# Shaping a nanobody to a Ref family nuclease

How does a binder cover greasy side chains without stranding the charges between them? That is the problem posed by this Ref family recombination enhancement nuclease from Gammaproteobacteria, whose largely helical site mixes methionine and phenylalanine with aspartate, lysine and arginine.

Target sequence: MSRKQKTKTEKQHLADVAELGCIACRMDGFIEFGECQATPHHITTGKGMGEMRSDFETIPLCYEHHQGKTISVHGTPEKFRMTFGKETDLLELTKQDLKELRAQKIGG

Starting nanobody: EVQLVESGGGLVQPGGSLRLSCAASGRTSGIIFMGWYRQAPGKGRELVAGIGTILGSTGYADSVKGRFTISRDNAKNTLYLQMNSLRPEDTAVYYCAFEKPIFDYTDEEPYVYWGQGTLVTVSS

A model of the two together, with the target as the first chain:
């Protein structure tokens, strides 16, 4: 059985998450100086063994905060948590940011 | 630029205590993580304890939880590591590190500022 293709809604959600810019860079205050390219990171906190990852449970991270060796969710997960907080808290912030982003698109 | 100087290392018997200090000079604005690392002979450098500056959260390696306490004095720009109930396996060179974020909009290198280290030897 082939893998299910992503829906238009799922693809749009991932694009919106990426458009927000890296949430770690934004908490650090650097996003105000330019674009910080981000990709959606599927959170793993609170997932049981074998649970499917949801495209709607993603946070935006740049490469360095996603997979880098200094402070990143994959490379140094304890330092990431100490610095930026839990994935579930960052997801809630991302959801609020998405509401703002989508409101701007409708108004504009 | 940040300059870090560790002190407080030495020879101590098992069960003893030491307090490490890391005095920072220079401009420390923009530091988002501060930590103590250690490196025993023939091993890689490992994080022992850390503080994130945005949230103030602390964390410890499992091998030192309940025995080591990290703290900071912002007025003195000093990071501390209180080490209690020391064991021979705690023997290592201890380094403090102050870590700056990577800026996408600058040509500057990513920054971890290291001290030169202080030796802790736990032996009978």
């Amino acid at each position: 059985m082939s893998r299910k293709q992503k829906t238009k809604t799922e693809k749009q959600h991932l694009a919106d998450v990426a458009e927000l810019g890296c949430i770690a860079c934004r908490m650090d205050g650097f996003i105000e100086f330019g674009e910080c390219q981000a990709t959606p990171h599927h959170i793993t906190t609170g997932k049981g063994m074998g649970e499917m990852r949801s495209d709607f449970e993603t946070i935006p991270l740049c490469y360095e905060h996603h997979q880098g060796k200094t402070i990143s969710v994959h490379g140094t997960p304890e330092k990431f948590r100490m610095t930026f907080g839990k994935e579930t808290d960052l997801l809630e912030l991302t959801k609020q940011d998405l509401k703002e982003l989508r409101a701007q698109k409708i108004g504009g | 630029e940040v300059q870090l100087v560790e002190s407080g290392g030495g020879l101590v018997q098992p069960g003893g205590s030491l307090r490490l200090s890391c005095a920072a000079s220079g401009r420390t604005s923009g530091i988002i993580f501060m930590g103590w690392y250690r490196q025993a002979p023939g091993k890689g450098r490992e994080l022992v304890a850390g503080i994130g500056t945005i949230l103030g959260s602390t964390g410890y390696a499992d091998s030192v939880k309940g025995r080591f306490t990290i703290s900071r004095d912002n007025a003195k720009n000093t990071l501390y590591l209180q080490m209690n109930s020391l064991r021979p396996e705690d023997t290592a060179v201890y380094y403090c590190a102050f870590e700056k974020p990577i800026f996408d909009y600058t040509d500057e290198e990513p920054y971890v500022y290291w001290g030169q280290g202080t030796l802790v030897t736990v032996s009978s």

Numbering runs sequentially along each chain, without an antibody scheme. All structures and binding outcomes here are computed, and none has been measured. Each variant is built on the best design so far and compared with it, and its changes carry forward only where stated.

## The loops around the target's Met82

What happens with glutamine in place of Phe33, tyrosine in place of Leu55 and methionine in place of Tyr105? The binder's Phe33, in CDR1, rests on the target's Lys79 and Met82. Leu55, in CDR2, meets the target's Phe84, and Tyr105, in CDR3, grazes its Phe30.

Prediction: The variant is a far poorer predicted binder, with no reliable placement on the target. Losing the ring at position 33 may matter, but the three changes cannot be separated.

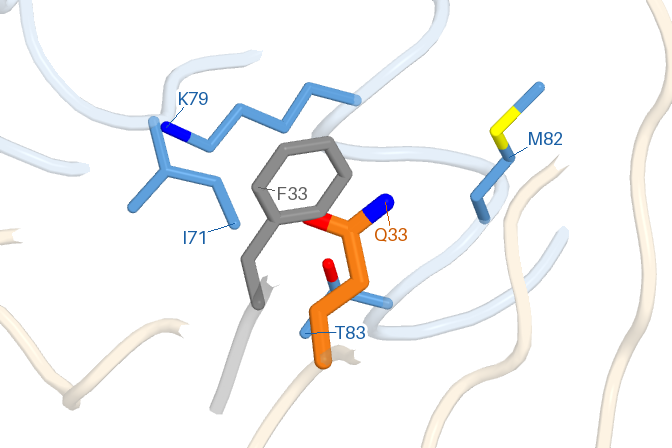
Glutamine in place of Phe33 near the target's Ile71, Lys79, Met82 and Thr83, with the old side chain gray, the new one orange and target residues blue. The close-ups each come from a single predicted structure, whose polar contacts are dashed; only those that persist from model to model count as bonds in the text.

What about phenylalanine in place of Gly52? This CDR2 glycine lightly touches the target's Met82 and Thr83.

Prediction: This is a far poorer predicted binder, and no convincing complex emerges. A ring probably cannot fit where the backbone runs so near the target.

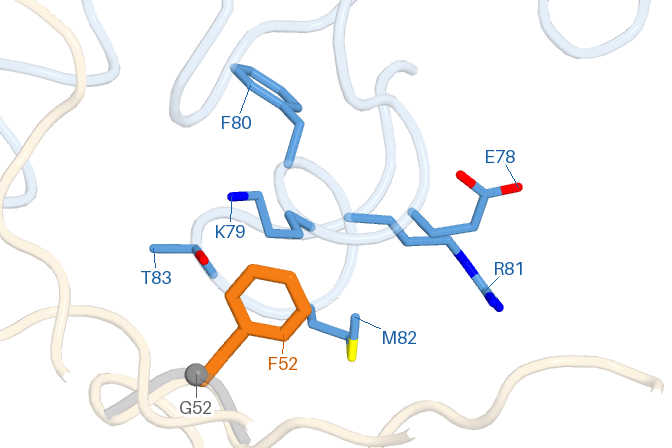
Phenylalanine in place of Gly52, overlaid on the earlier pose beside target residues Glu78 to Thr83.

How does the binder respond to aspartate in place of Tyr105, which only brushes the target's Phe30?

Prediction: It is neither a better nor a poorer predicted binder, so tyrosine stays. The aspartate makes no lasting target contact, suggesting that this position contributes little here.

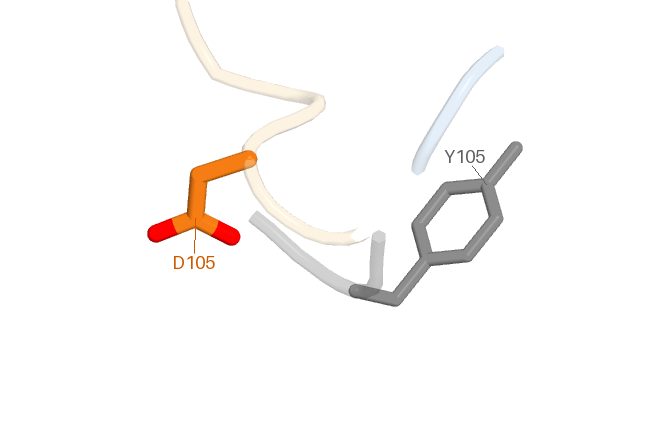
Aspartate in place of Tyr105, with no target residue close enough to draw.

What follows from serine in place of Phe33 and alanine in place of Gly59? Phe33 lies against the target's Lys79 and Met82, while Gly59, in CDR2, skims that methionine.

Prediction: Together they make a far poorer predicted binder, whose position is uncertain. Serine gives up nonpolar surface and alanine adds bulk; either could be responsible.

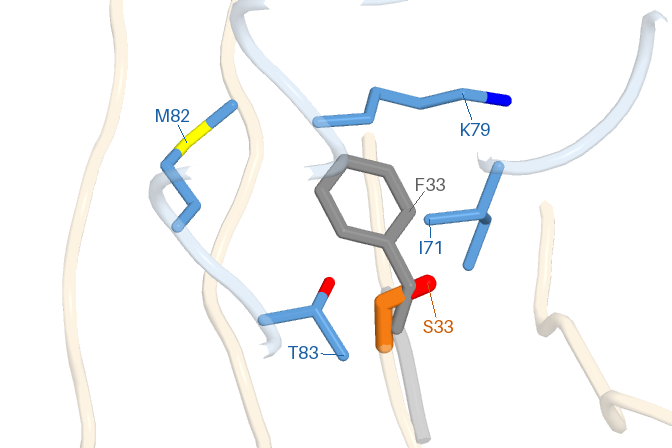
Serine in place of Phe33, overlaid on the earlier pose near the target's Ile71, Lys79, Met82 and Thr83.

And proline in place of Phe33 alone, at the same contact with the target's Lys79 and Met82?

Prediction: The result is a far poorer predicted binder with no dependable pose. Like glutamine and serine, proline lacks a broad aromatic face to cover those long side chains, and it may also distort the backbone.

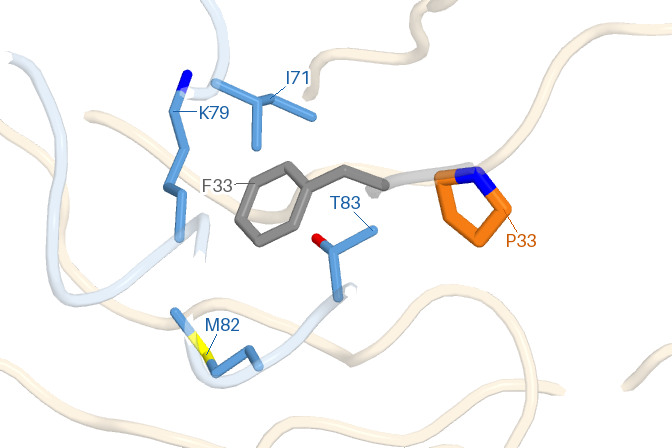
Proline in place of Phe33, overlaid on the earlier pose near the target's Lys79 and Met82.

What comes of leucine in place of Gly59 and asparagine in place of Tyr105? The old residues make glancing contacts with the target's Met82 and Phe30, respectively.

Prediction: This variant is a far poorer predicted binder and cannot be placed confidently. Since position 105 tolerates aspartate, crowding by the leucine is the likelier cause.

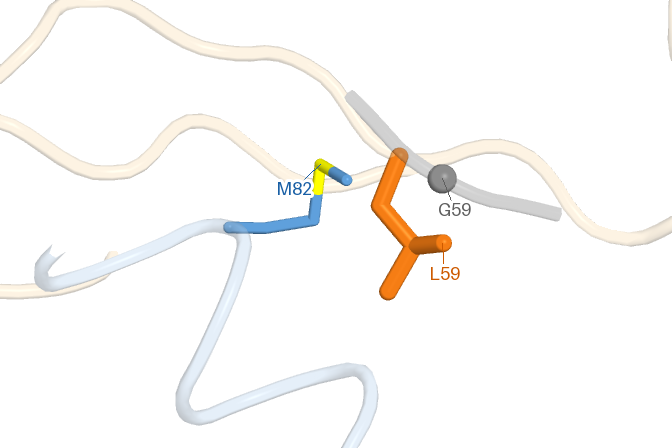
Leucine in place of Gly59 beside the target's Met82.

How does tyrosine in place of Gly52 fare, where glycine just reaches the target's Met82 and Thr83?

Prediction: It gives a far poorer predicted binder, without a settled pose. Adding a hydroxyl would do nothing to relieve the crowding suspected with phenylalanine.

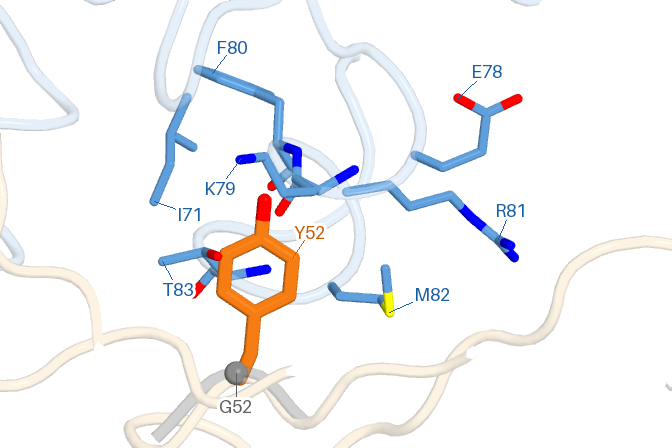
Tyrosine in place of Gly52, overlaid on the earlier pose near the target's Ile71 and Glu78 to Thr83.

What about only alanine in place of Gly59, at its light contact with the target's Met82?

Prediction: One methyl group makes a far poorer predicted binder, with no trustworthy complex. The position may lack room or need a backbone shape that favors glycine. This change alone could account for the earlier result with serine at position 33.

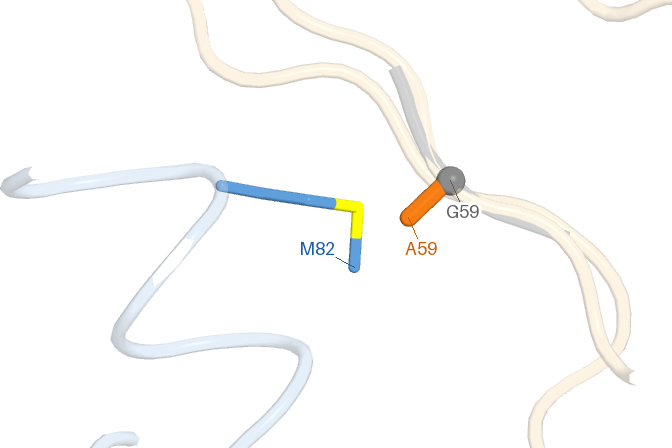
Alanine in place of Gly59, overlaid on the earlier pose beside the target's Met82.

What happens with valine in place of Leu55, lysine in place of Gly59 and tyrosine in place of Phe103? Leu55 lies on the target's Phe84, Gly59 grazes its Met82, and Phe103, in CDR3, leans on its Phe30.

Prediction: The combination is a far poorer predicted binder, and its placement is unresolved. Losing Gly59 may be enough, so we learn little about the other two changes.

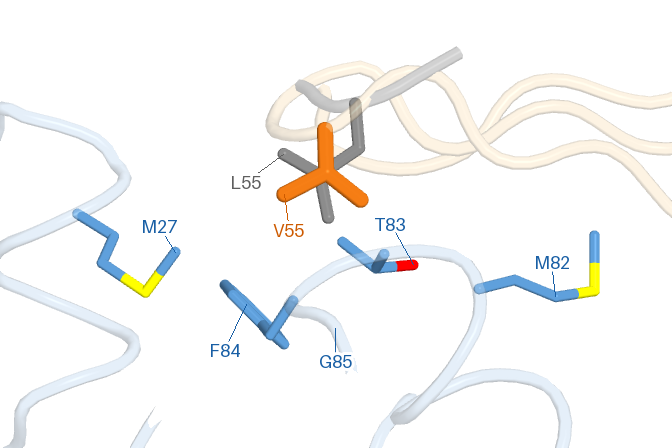
Valine in place of Leu55 near the target's Met27 and Met82 to Gly85.

## CDR3 and the flanks of CDR2

What does tyrosine in place of Asp104 do? This CDR3 aspartate has no consistent contact with the target.

Prediction: The variant is a better predicted binder and becomes the best design so far. Tyr104 settles against the target's Phe30, so the gain plausibly comes from trading an unpartnered charge for contact between aromatic rings.

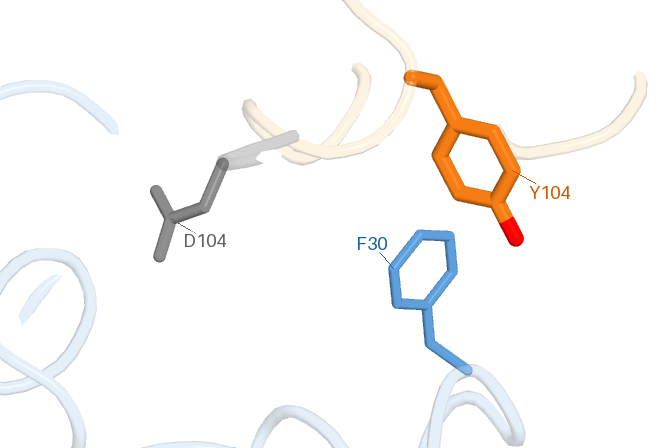
Tyrosine in place of Asp104 beside the target's Phe30, with the old binder overlaid on the new pose.

With Tyr104 carried forward, what about glutamine in place of Gly50 and alanine in place of Thr58? Both CDR2 residues brush the target's Met82, and Thr58 also its Arg81.

Prediction: We get a far poorer predicted binder that finds no clear pose. Glutamine may crowd the methionine, though the loss of threonine could also contribute.

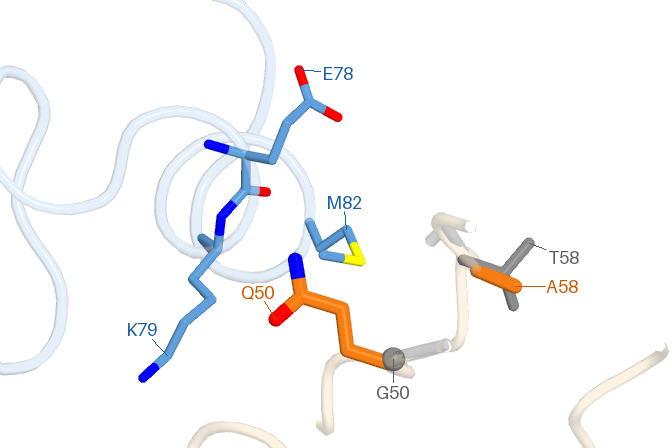
Alanine in place of Thr58 and glutamine in place of Gly50, overlaid on the earlier pose near the target's Glu78, Lys79 and Met82.

What is the effect of glycine in place of Leu55, which sits against the target's Phe84?

Prediction: This is a poorer predicted binder. Gly55 merely skims the target's Thr83. Elsewhere, the binder's Phe103 gains contact with the target's Cys62, and its framework Leu47 leaves the target's Lys79. Uncovering Phe84 probably costs useful hydrophobic burial.

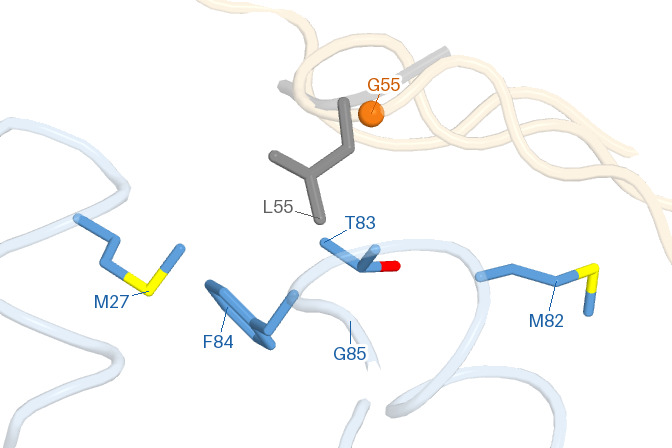
Glycine in place of Leu55 near the target's Met27, Thr83 and Phe84.

What about asparagine in place of Phe103, whose ring meets the target's Phe30?

Prediction: The variant is about as good a predicted binder, and phenylalanine stays. Asn103 holds no steady contact, but the binder's Tyr105 and Pro110 now meet the target's Ile31 and Thr70, respectively. CDR3 seems able to compensate.

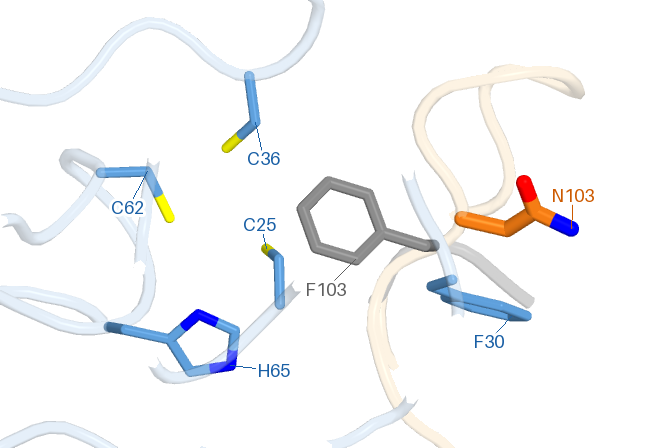
Asparagine in place of Phe103 near the target's Cys25, Phe30, Cys36, Cys62 and His65.

How do tryptophan in place of Leu55 and leucine in place of Ser57 fare? These CDR2 positions contact the target's Phe84 and Met82, respectively.

Prediction: The pair yields a better predicted binder, now the best design so far. Trp55 spans the target's Met27 and Phe84 and hydrogen bonds to the Phe84 backbone, while Leu57 lies on Met82. The binder's Phe103 also gains contact with the target's His65, and Leu47 loses Lys79. Larger nonpolar side chains probably cover this greasy patch more fully, although neither change is tested alone.

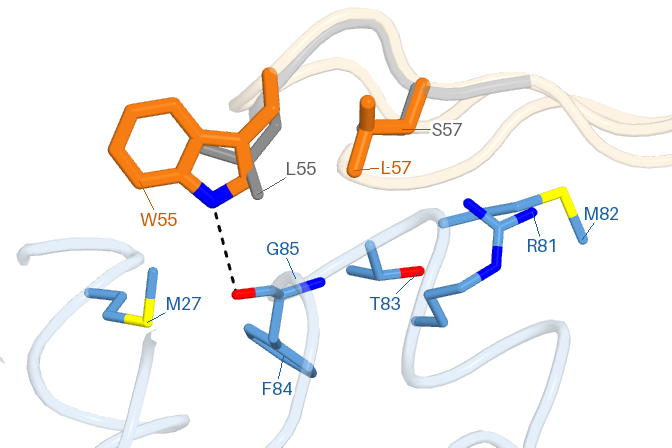
Tryptophan in place of Leu55 and leucine in place of Ser57 near the target's Met27, Met82 and Phe84.

## CDR2 and CDR3 across the site

Keeping Trp55 and Leu57, what happens with serine in place of Gly50, valine in place of Ile51 and leucine in place of Tyr111? The first two lightly touch the target's Met82, and Tyr111, in CDR3, rests on its Thr70.

Prediction: This makes a far poorer predicted binder with no credible pose. Both variants that replace Gly50 fare badly, hinting at tight space, but each carries other changes.

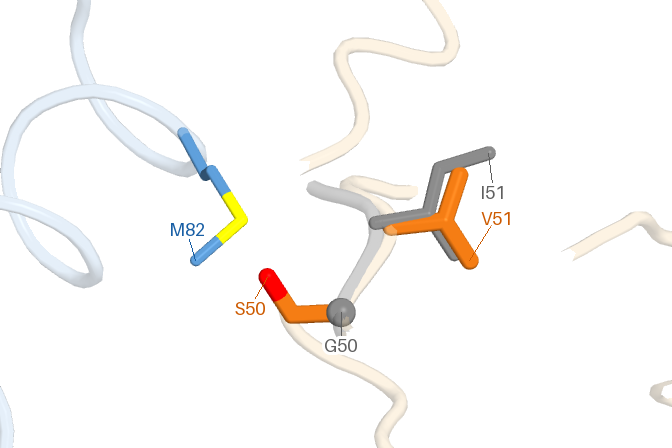
Serine in place of Gly50 and valine in place of Ile51, overlaid on the earlier pose beside the target's Met82.

What about asparagine in place of Gly52, serine in place of Thr58 and proline in place of Tyr104? Gly52 grazes the target's Met82 and Thr83, Thr58 makes a backbone hydrogen bond to its Arg81, and Tyr104 lies on its Phe30.

Prediction: The variant is a far poorer predicted binder, and the pose shifts. Asn52 contacts the target's Met27 and hydrogen bonds to its Thr83 backbone, Pro104 meets its Cys62 and Glu64, and Ser58 loses steady contact. The binder's Ile32, Phe33 and Ile54 part from the target's Thr83, Lys79 and Phe84, respectively. New contacts, including Trp55 on the target's Leu90, apparently cannot repay those losses. A side chain at position 52 may force the move, though it is not isolated here.

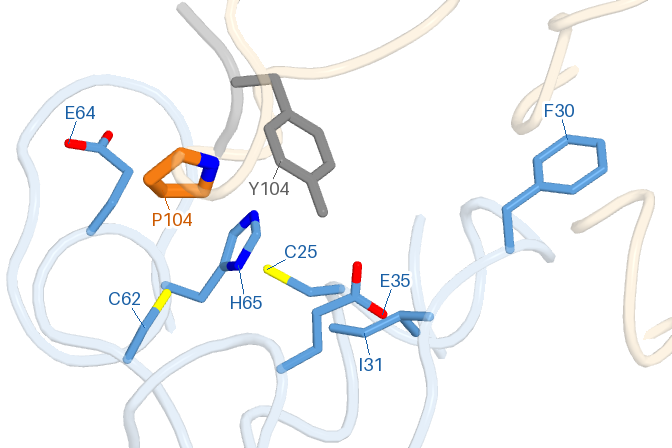
Proline in place of Tyr104 near the target's Phe30, Cys62, Glu64 and His65.

What follows from lysine in place of Gly52 and glycine in place of Phe103? Gly52 skims the target's Met82 and Thr83, while Phe103 now rests on its Cys25 and His65.

Prediction: Here we have a far poorer predicted binder that cannot be reliably positioned. Lysine is the stronger suspect, since every replacement of Gly52 accompanies a large loss, whereas position 103 tolerates asparagine in an earlier design.

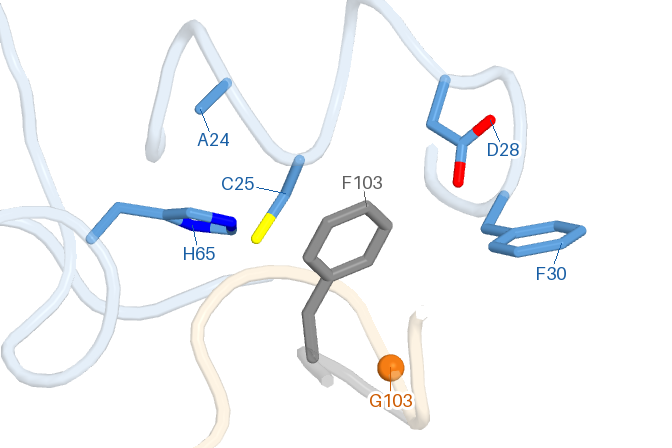
Glycine in place of Phe103, overlaid on the earlier pose near the target's Cys25, Asp28, Phe30 and His65.

What do leucine in place of Ile54, aspartate in place of Glu99 and serine in place of Pro101 do? Ile54, in CDR2, contacts the target's Met27 and Phe84. In CDR3, Glu99 forms a salt bridge with the target's Lys79, and Pro101 brushes its Asp28 and Phe30.

Prediction: This is a better predicted binder, and all three changes carry forward. Leu54 keeps both contacts and adds the target's Asp28, Asp99 keeps the salt bridge and meets its Ile71, and Ser101 hydrogen bonds to Asp28. The binder's Ile32 gains the target's Asp28 and Phe84, and Phe103 trades His65 for Gly29. Trp55 loses its hydrogen bond, and Tyr104 leaves Phe30. Giving the Asp28 carboxylate a hydroxyl partner plausibly helps, but the credit belongs to the group.

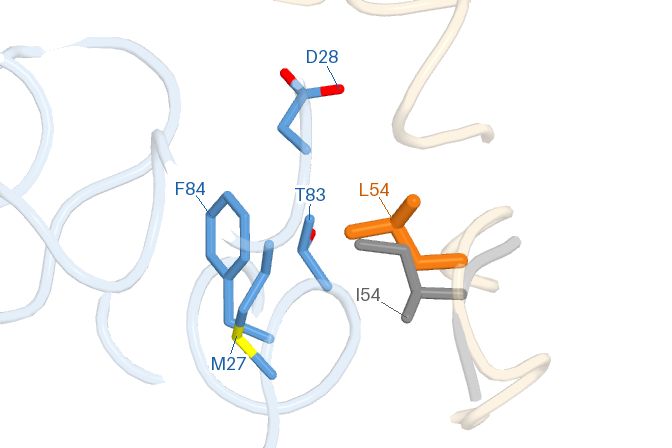
Leucine in place of Ile54 near the target's Met27, Asp28, Thr83 and Phe84.

## The whole interface

That variant is the best overall, a far better predicted binder than the start, with a confidently modelled interface. Its changes leave it with Leu54, Trp55, Leu57, Asp99, Ser101 and Tyr104.

Final nanobody: EVQLVESGGGLVQPGGSLRLSCAASGRTSGIIFMGWYRQAPGKGRELVAGIGTLWGLTGYADSVKGRFTISRDNAKNTLYLQMNSLRPEDTAVYYCAFDKSIFYYTDEEPYVYWGQGTLVTVSS

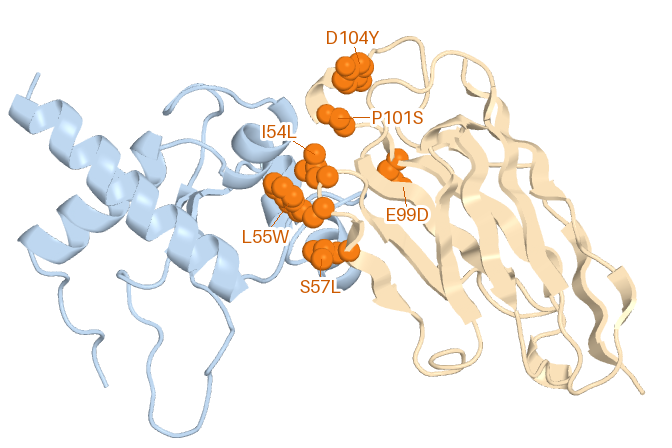
The final complex, with the target pale blue, the binder pale orange and side chains that differ from the start as orange spheres.

So what does this target want? The predictions favor nonpolar cover for its Met27, Met82 and Phe84, supplied by the binder's Ile32, Phe33, Leu54, Trp55 and Leu57. They also favor partners for its charges: an acid at binder position 99 for Lys79 and, tentatively, a hydroxyl at 101 for Asp28. Thr58 adds a backbone hydrogen bond to the target's Arg81.

The rest of CDR3 appears more adaptable. Ile102 meets the target's His65, Phe103 lies over its Cys25, Asp28 and Gly29, and Tyr105 hydrogen bonds to its Thr70, yet positions 103 and 105 each tolerate a small polar residue in earlier designs. Tyrosine is favored over aspartate at 104, although its Phe30 contact does not persist.

The predictions argue against replacing the ring at binder position 33, stripping the side chain from 55, or adding one at Gly52, Gly59 or, less certainly, Gly50. Beside the target's Met82, they favor keeping those glycines.